# A helical minibinder against a Mucilaginibacter HEAT repeat protein

Our target was a HEAT repeat domain-containing protein from Mucilaginibacter, possibly just one domain of it: MTQLQLIQHISGFENTRFGKLRSKLKEKNFSLHELVDLTFYSDKDVANKASKILEVILFRFPESYIEDIAYLVEHVTEVKCVSCRKHYAKVLKHLTSPEVSKEIRNAVKEIDFEPIIELCFSWLRDPAMIVNVRSSAAETLFNMRHRYPWIAEALSRDMEAMMPAASPMLKAKGGYILSFLHCED

And here is the 68-residue minibinder we started from: DREERRELERERERILAQIEEISEIIEDFHRESRTREEIRRNRDFIRRLIRILDGLQDELDDIEERLR

The predicted pose of the binder on its target:
């Protein structure tokens, strides 16, 4: 499928209920790679639509796109669009969550997440970054703490430093993360 | 229109109040949980509250985008 053909199709995806979305994606025979590429498109409206659809897909039926997760992870560090960054941050949080299926956890285990860990720390440490991205970054780091042991100490330090000025959501999430990190030693 | 904007503003205020309320509940649990066992026991409950906060923040973002 050409990039132009995909752009024409994604408008229909925005108005599609979840049940019909899966069948539409199969019918059009496209890969998630093409959607990831569109999040870097020069037209901001196209990029925004692509990133929103990407989030919906990976929240609702990620098992259909296991082979594409590595490509997404490889390219997330290049995201510049503010709206796209929000959607990617939520995707990273979801894919690393203990709530995903064993199939997804196994696929994520095979991917080098070290660049994502560095990216999430940079997002978390940026006070100009929007709350959703900072919150999602913190949770992604927390989810990956057993795979990358240095996360626990760095994350604890960063969360403690930001708590006095944090929004209510970030304070609550930070309190949860800190309590659990301290419990684990 | 003007009426739709007023309704969005009211919904925004409701969502902000819910975020603050749930955030306070989470912070109360952290203040009252003293032992490792208490923290572990409440882990799933707090995680569910955090998922509710995530949803409320998504709704807030949608509303703020429509108000722009």
């Amino acid at each position: 499928m050409t990039q132009l053909q995909l752009i024409q199709h994604i408008s229909g995806f925005e108005n599609t209920r979840f049940g019909k979305l899966r069948s539409k994606l199969k019918e059009k025979n496209f890969s998630l790679h093409e959607l990831v590429d569109l999040t870097f498109y020069s037209d901001k409206d196209v990029a925004n639509k692509a990133s929103k659809i990407l989030e919906v897909i990976l929240f609702r039926f990620p098992e259909s796109y296991i082979e594409d997760i590595a490509y997404l992870v490889e390219h997330v560090t290049e995201v510049k669009c503010v709206s796209c960054r929000k959607h990617y941050a939520k995707v990273l949080k979801h894919l690393t969550s203990p709530e995903v299926s064993k199939e997804i956890r196994n696929a994520v285990k095979e991917i080098d997440f070290e660049p994502i860990i560095e990216l999430c720390f940079s997002w978390l440490r940026d006070p100009a970054m929007i709350v959703n991205v900072r919150s999602s970054a913190a949770e992604t780091l927390f989810n990956m703490r057993h795979r990358y042991p240095w996360i626990a100490e760095a994350l604890s330090r960063d969360m403690e430093a930001m708590m006095p000025a944090a929004s209510p959501m970030l304070k609550a999430k930070g309190g949860y993360i800190l309590s659990f990190l301290h419990c684990e030693d | 229109d003007r009426e739709e904007r007023r309704e969005l503003e009211r919904e925004r205020e409701r969502i902000l109040a819910q975020i603050e309320e749930i955030s306070e509940i989470i912070e109360d649990f952290h203040r009252e949980s003293r032992t490792r066992e208490e923290i572990r026991r409440n882990r799933d409950f707090i995680r569910r509250l955090i998922r509710i906060l995530d949803g409320l923040q998504d709704e807030l973002d949608d509303i703020e985008e429509r108000l722009r």

The site was mostly helical. On the target, one stretch ran from Pro168 through Ala172, Tyr176 and Phe180 to Cys183, and both binder helices lay against it. Next door was a charged patch, including the target's Lys86, Lys90, Lys93, Glu139 and Lys173, which faced the binder's helix 2.

The structures and binding effects you will meet here were all computed rather than measured. Each candidate was built on the current lead, meaning the best design up to that point, and compared with it.

## The charged stretch of helix 2

We begin with D58Q, and the predicted verdict was that it was detrimental. The binder's Asp58 had formed a salt bridge with the target's Lys90, while sitting near the like charge of the target's Glu55. Glutamine removed that repulsion but offered Lys90 only a hydrogen bond. Apparently the salt bridge was worth more than the relief, and the starting design remained the current lead.

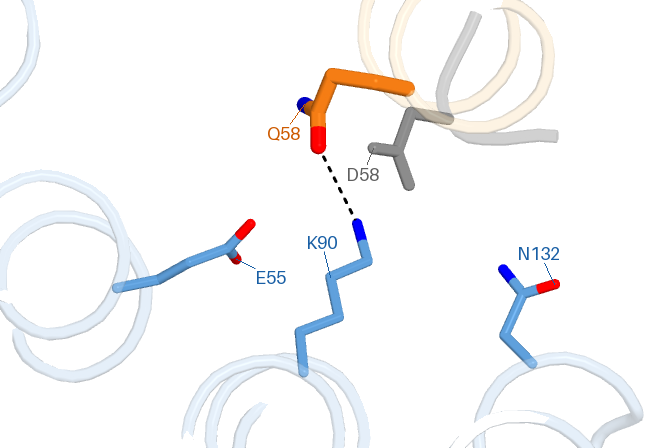
D58Q is shown near Glu55, Lys90 and Asn132, with the old side chain in gray, the new one in orange and the target's residues in blue. Dashes in these pictures mark polar contacts in a single prediction; the text follows the consensus of the predictions, so the two can differ.

For the candidate with R47M and D54L, the predicted strength of binding shrank sharply. The binder's Arg47 had hydrogen-bonded to the target's Tyr176, and its Asp54 had made salt bridges to the target's Lys93 and Lys173, despite the nearby Glu139. Neither methionine nor leucine can supply that polar chemistry. The complex could no longer be modelled reliably, so we had no new contacts to inspect and could not divide the blame.

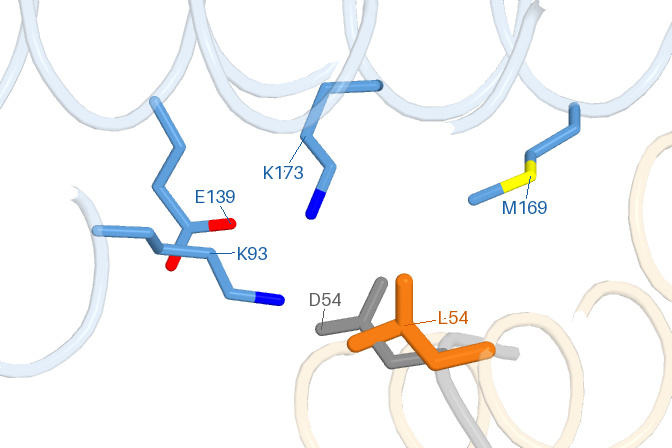
D54L is shown with the target's Lys93, Glu139, Met169 and Lys173.

Carrying I39V and D54I, the binder was predicted to interact far more weakly than the current lead did. Its Ile39 had rested against the target's Ser179, Phe180 and Cys183, and valine is one carbon shorter. Isoleucine at 54 again put a hydrocarbon where two target lysines had found a negative charge. The placement of the binder was again uncertain, and the shared loss of Asp54 made a plausible explanation.

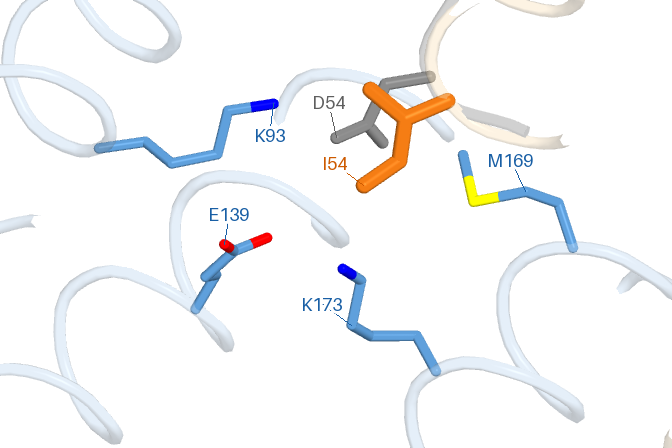
D54I is shown among the target's Lys93, Glu139, Met169 and Lys173.

## Around the target's Pro168, Phe180 and Lys173

The bottom line on E20V was that predicted binding was essentially unaffected. The binder's Glu20, on helix 1, had only grazed the target's Pro168, and valine did the same. A hydrophobic side chain probably had little to gain with so little surface in reach, and the edit was not kept.

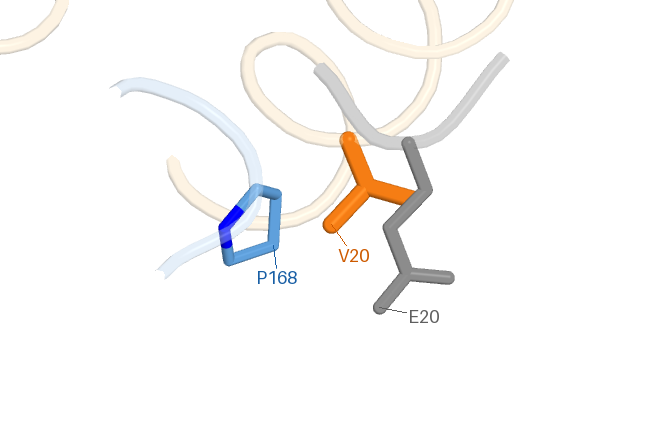
E20V is shown beside the target's Pro168.

Next came I39N, which was computed to be about inconsequential. The small, polar asparagine made no lasting contact with the target, where the binder's Ile39 had touched Ser179, Phe180 and Cys183. So that packing seemed dispensable in the starting design, which stayed in front. It also made position 54 the likelier culprit in the I39V and D54I pair.

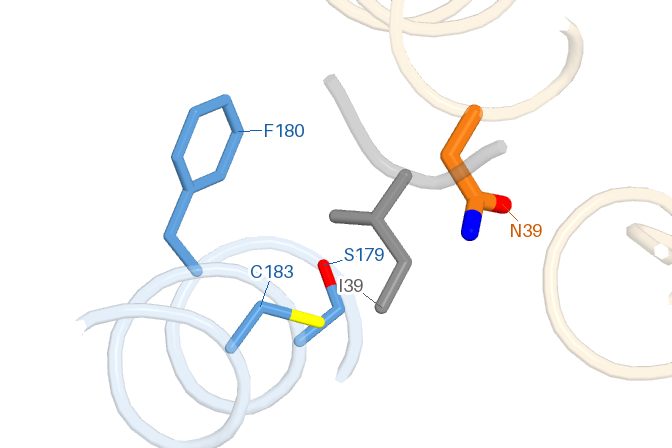
I39N is shown with the target's Ser179, Phe180 and Cys183.

With R43M and D54R, the modelled strength of binding fell steeply. The binder's Arg43 had lain against the target's Phe180, something methionine might also manage. Arginine at 54, however, reversed the charge facing the target's Lys93 and Lys173, and no dependable binding arrangement emerged. Every candidate that replaced Asp54 had fared this way, which suggested that its negative charge anchored the interface, although each had carried a second edit.

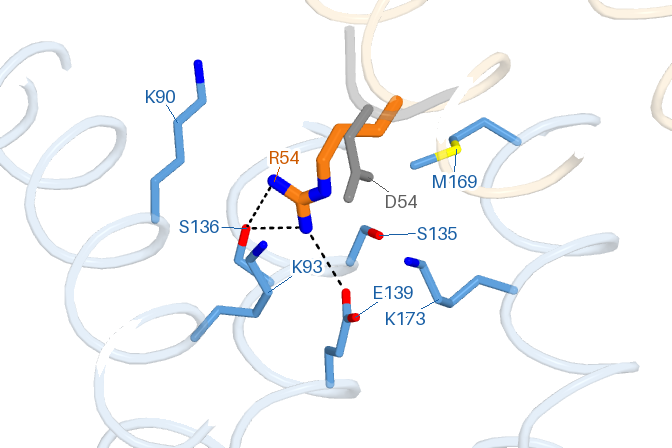
D54R is shown with surrounding target residues, including Lys90, Lys93, Glu139 and Lys173.

## The middle and ends of the binding face

Carrying I46K and Q57Y, the binder formed a predicted interaction that roughly matched that of the current lead. Its Ile46 had packed against the target's Tyr176, whereas lysine only brushed Tyr176 and Ser179. Its Gln57 had hydrogen-bonded to the target's Asn132 and touched both that residue and Met169. Tyrosine lay against Val131 and Met169, and bonded to Asn132 through the backbone.

Elsewhere, the binder's Glu65 gained a salt bridge to the target's Lys86, while its Ser23 lost hold of Pro168. Gains and losses may have cancelled, and neither edit was carried forward.

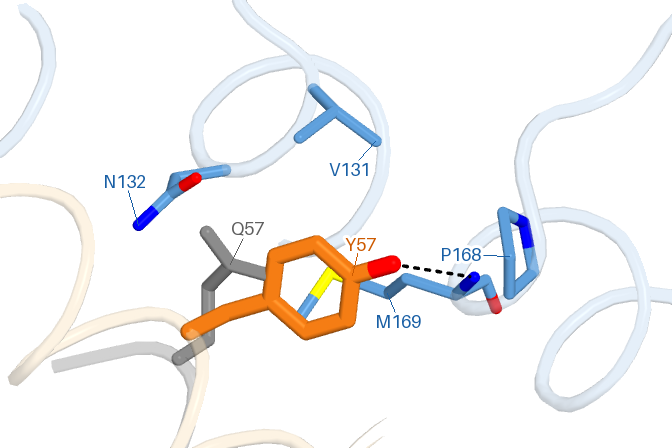
Q57Y is shown with the target's Val131, Asn132, Pro168 and Met169.

For S23M with R36W, the bottom line was poorer predicted binding. The binder's Ser23 and Arg36 had each touched the target and hydrogen-bonded to its backbone, at Pro168 and Cys183 respectively. Both replacements reached further: methionine to the target's Pro168 and Met169, tryptophan to its Leu178, His182 and Cys183.

But both hydrogen bonds disappeared, the binder's His30 came away from the target's Tyr176, and its Arg51 lost a salt bridge to the target's Glu99. The added bulk may have nudged the binder out of its seat, though we could not tell which edit was responsible.

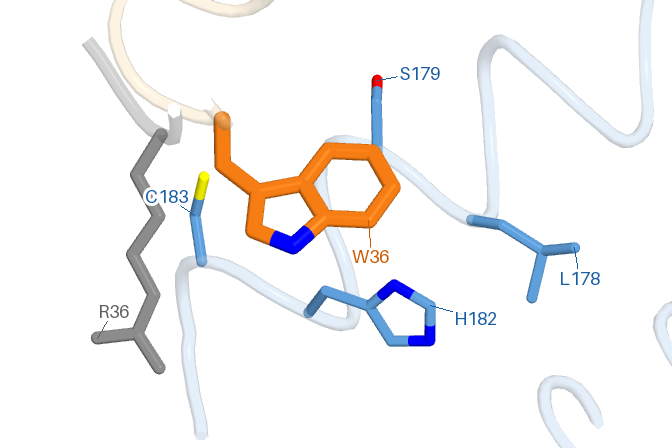
R36W is shown near the target's Leu178, Ser179, His182 and Cys183, with the old binder laid onto the new pose.

The verdict on R36K with R43K was little predicted change, and the current lead stood. The binder's new Lys36 still touched the target's Cys183, without the backbone hydrogen bond, and its Lys43 still lay against Phe180. The binder's Ile39 also slipped off Cys183. Lysine keeps arginine's positive charge and long aliphatic stem, which seemed to be enough at these positions.

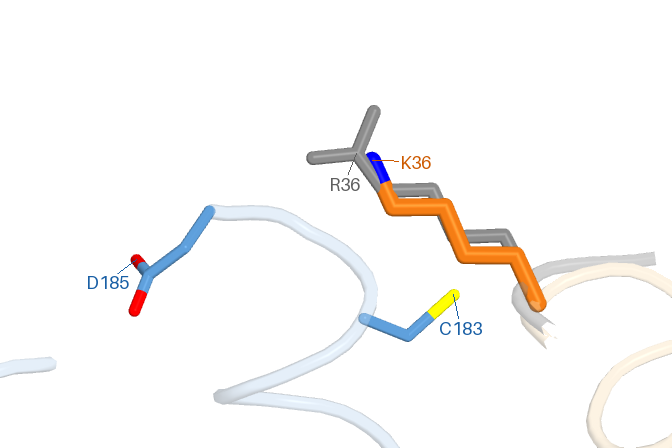
R36K is shown with the target's Cys183 and Asp185.

For S23A with I39L, the predicted strength of binding grew, and this candidate became the current lead. The binder's Ala23 stayed against the target's Pro168, giving up serine's hydrogen bond. Its Leu39 touched the same Ser179, Phe180 and Cys183 as isoleucine had.

Those contacts did not explain the gain. Alanine and leucine both favor helices more than the residues they replaced, and leucine's shape may have fitted better, but these were inferences and neither edit was tested alone.

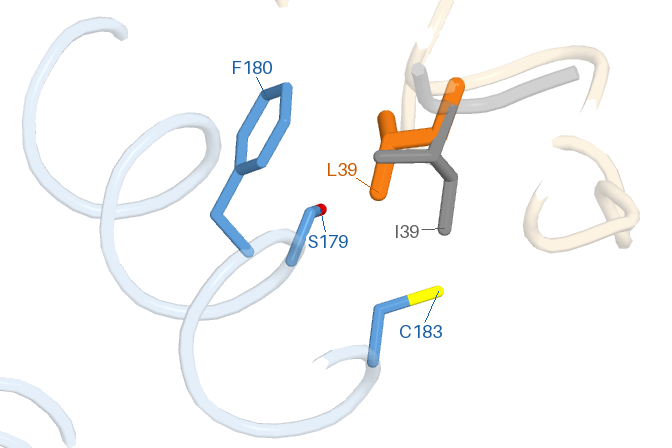
I39L is shown against the target's Ser179, Phe180 and Cys183.

## Along helix 2

Carrying R47H and R51P, the binder was expected to hold the target more weakly than the current lead did. In that lead, the binder's Arg47 only skimmed the target's Pro98, Glu99 and Tyr176, and histidine both packed against Tyr176 and hydrogen-bonded to it.

The binder's Arg51, though close to the target's Lys93 and Lys173, had made salt bridges to Glu99 and Glu139. Proline kept no stable contact, and it also tends to disrupt a helix. That edit was the likelier cause, and it could have masked any benefit from histidine.

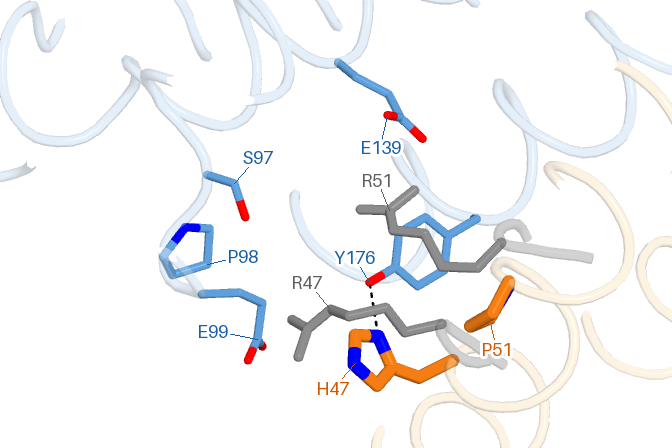
R47H and R51P are shown with the target's Ser97, Pro98, Glu99, Glu139 and Tyr176.

The bottom line on L53F was much poorer predicted binding. The binder's Leu53 had touched the target's Met169, and phenylalanine reached Ala172 as well. The other contact changes looked harmless, so the contacts alone could not account for the drop. Perhaps the rigid ring was too large for the space between the two proteins.

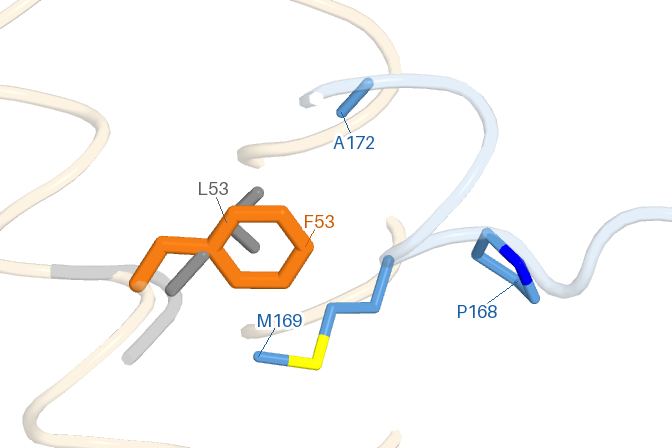
L53F is shown with the target's Pro168, Met169 and Ala172.

Then came L39Y with E65T, and the computed verdict was unfavorable. The binder's Tyr39 kept the target's Ser179 and Phe180 but lost Cys183, which leucine had reached. Position 65 had no persistent target contact as either glutamate or threonine. That pointed tentatively to a poor fit for the aromatic ring, although a change in helix stability from threonine could have contributed. The current lead kept its place.

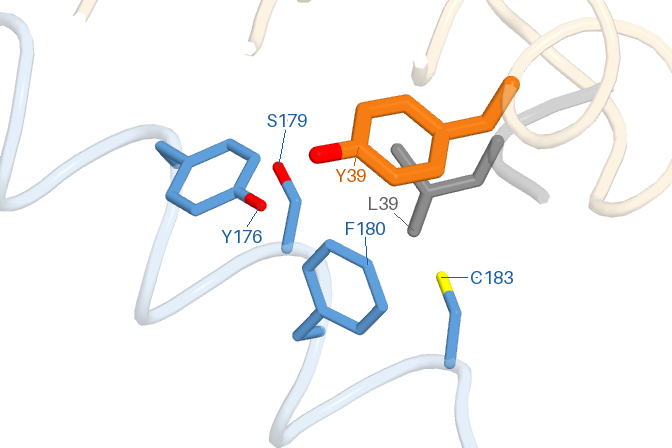
L39Y is shown with the target's Tyr176, Ser179, Phe180 and Cys183.

## The target's helical face from Lys171 to Glu184

For the E27I candidate, the predicted strength of binding grew substantially, making it the current lead. The binder's Glu27 had hovered at the edge of the target's Pro168, Lys171 and Ala172. Isoleucine settled against Lys171 and Ala172. Remember that a lysine has a long hydrocarbon stem: together with the alanine's methyl group, it probably offered a surface better suited to a nonpolar partner than to a carboxylate.

The binder's His30 also gained packing against the target's Ser179, and its Ile50 against Lys173, while its Leu53 let go of Met169. This time a single edit could take the credit.

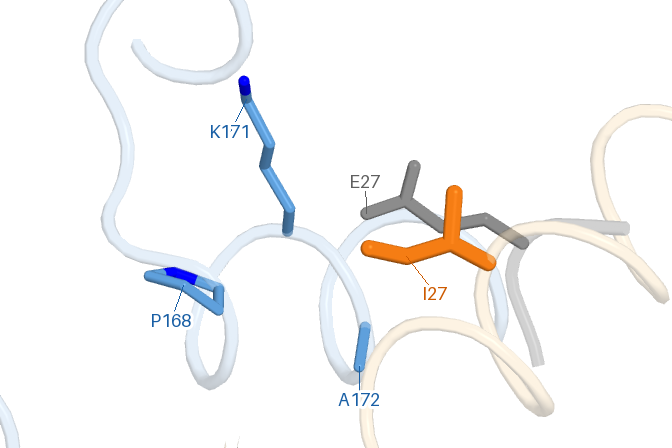
E27I is shown with the target's Pro168, Lys171 and Ala172.

Carrying L39W, the binder formed a predicted interaction far weaker than that of the current lead. Tryptophan kept leucine's contacts with the target's Ser179, Phe180 and Cys183, and added Glu184. Despite some other new contacts, the binder's Arg43 came off the target's Phe180 and its Gln57 off Met169. Taken with the tolerated asparagine and the tyrosine result, this suggested that excess bulk at 39 cost more than missing contact did.

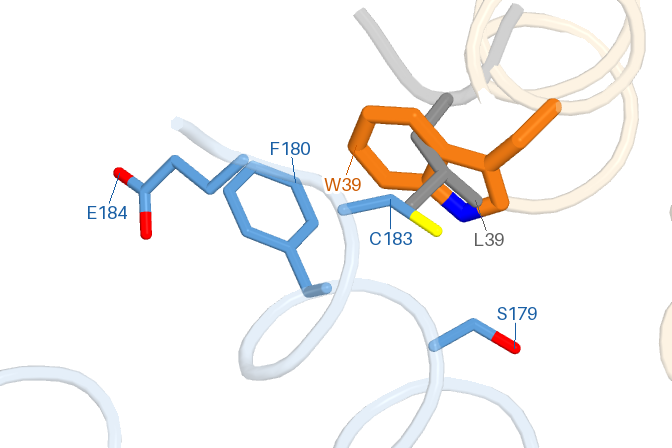
L39W is shown with the target's Ser179, Phe180, Cys183 and Glu184.

## What this target wants from a binder

The best design overall carried S23A, E27I and I39L. It was predicted to bind far better than the starting design, with a confidently modelled interface.

Here is its sequence: DREERRELERERERILAQIEEIAEIIIDFHRESRTREELRRNRDFIRRLIRILDGLQDELDDIEERLR

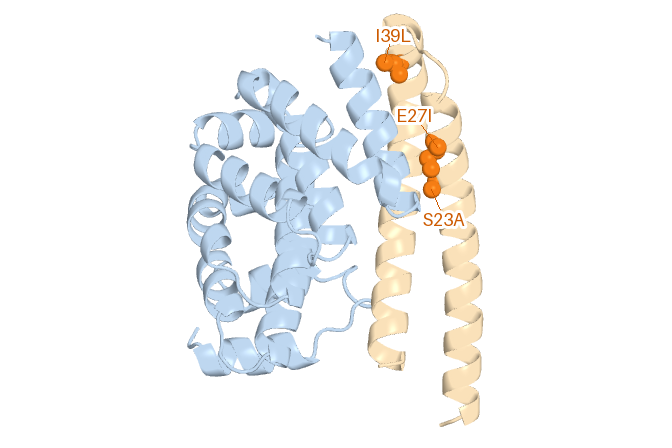
The whole final complex is shown with the target in pale blue, the binder in pale orange and the side chains that differ from the start as orange spheres.

So what should you take home? Along the target's helical face, the predictions favored modestly sized nonpolar side chains. The clearest case was the binder's Ile27 against the target's Lys171 and Ala172. Its Ala23 against Pro168 and Leu39 by Phe180 were favored as a pair. The binder's Ile26, His30 and Ile50 also lined this face, but were never varied.

At the charged patch, the predictions favored keeping the binder's complementary charges: Asp54 for the target's Lys93 and Lys173, Asp58 for Lys90, and probably Arg51 for Glu99 and Glu139. There was more freedom at binder position 20, and in the paired edits at 36 and 43 and at 46 and 57.

The predictions argued against hydrophobic or positive residues at binder position 54, proline within helix 2, and large aromatic rings at 39 or 53. Against this target, a side chain that touched more residues was often part of a design predicted to bind less well.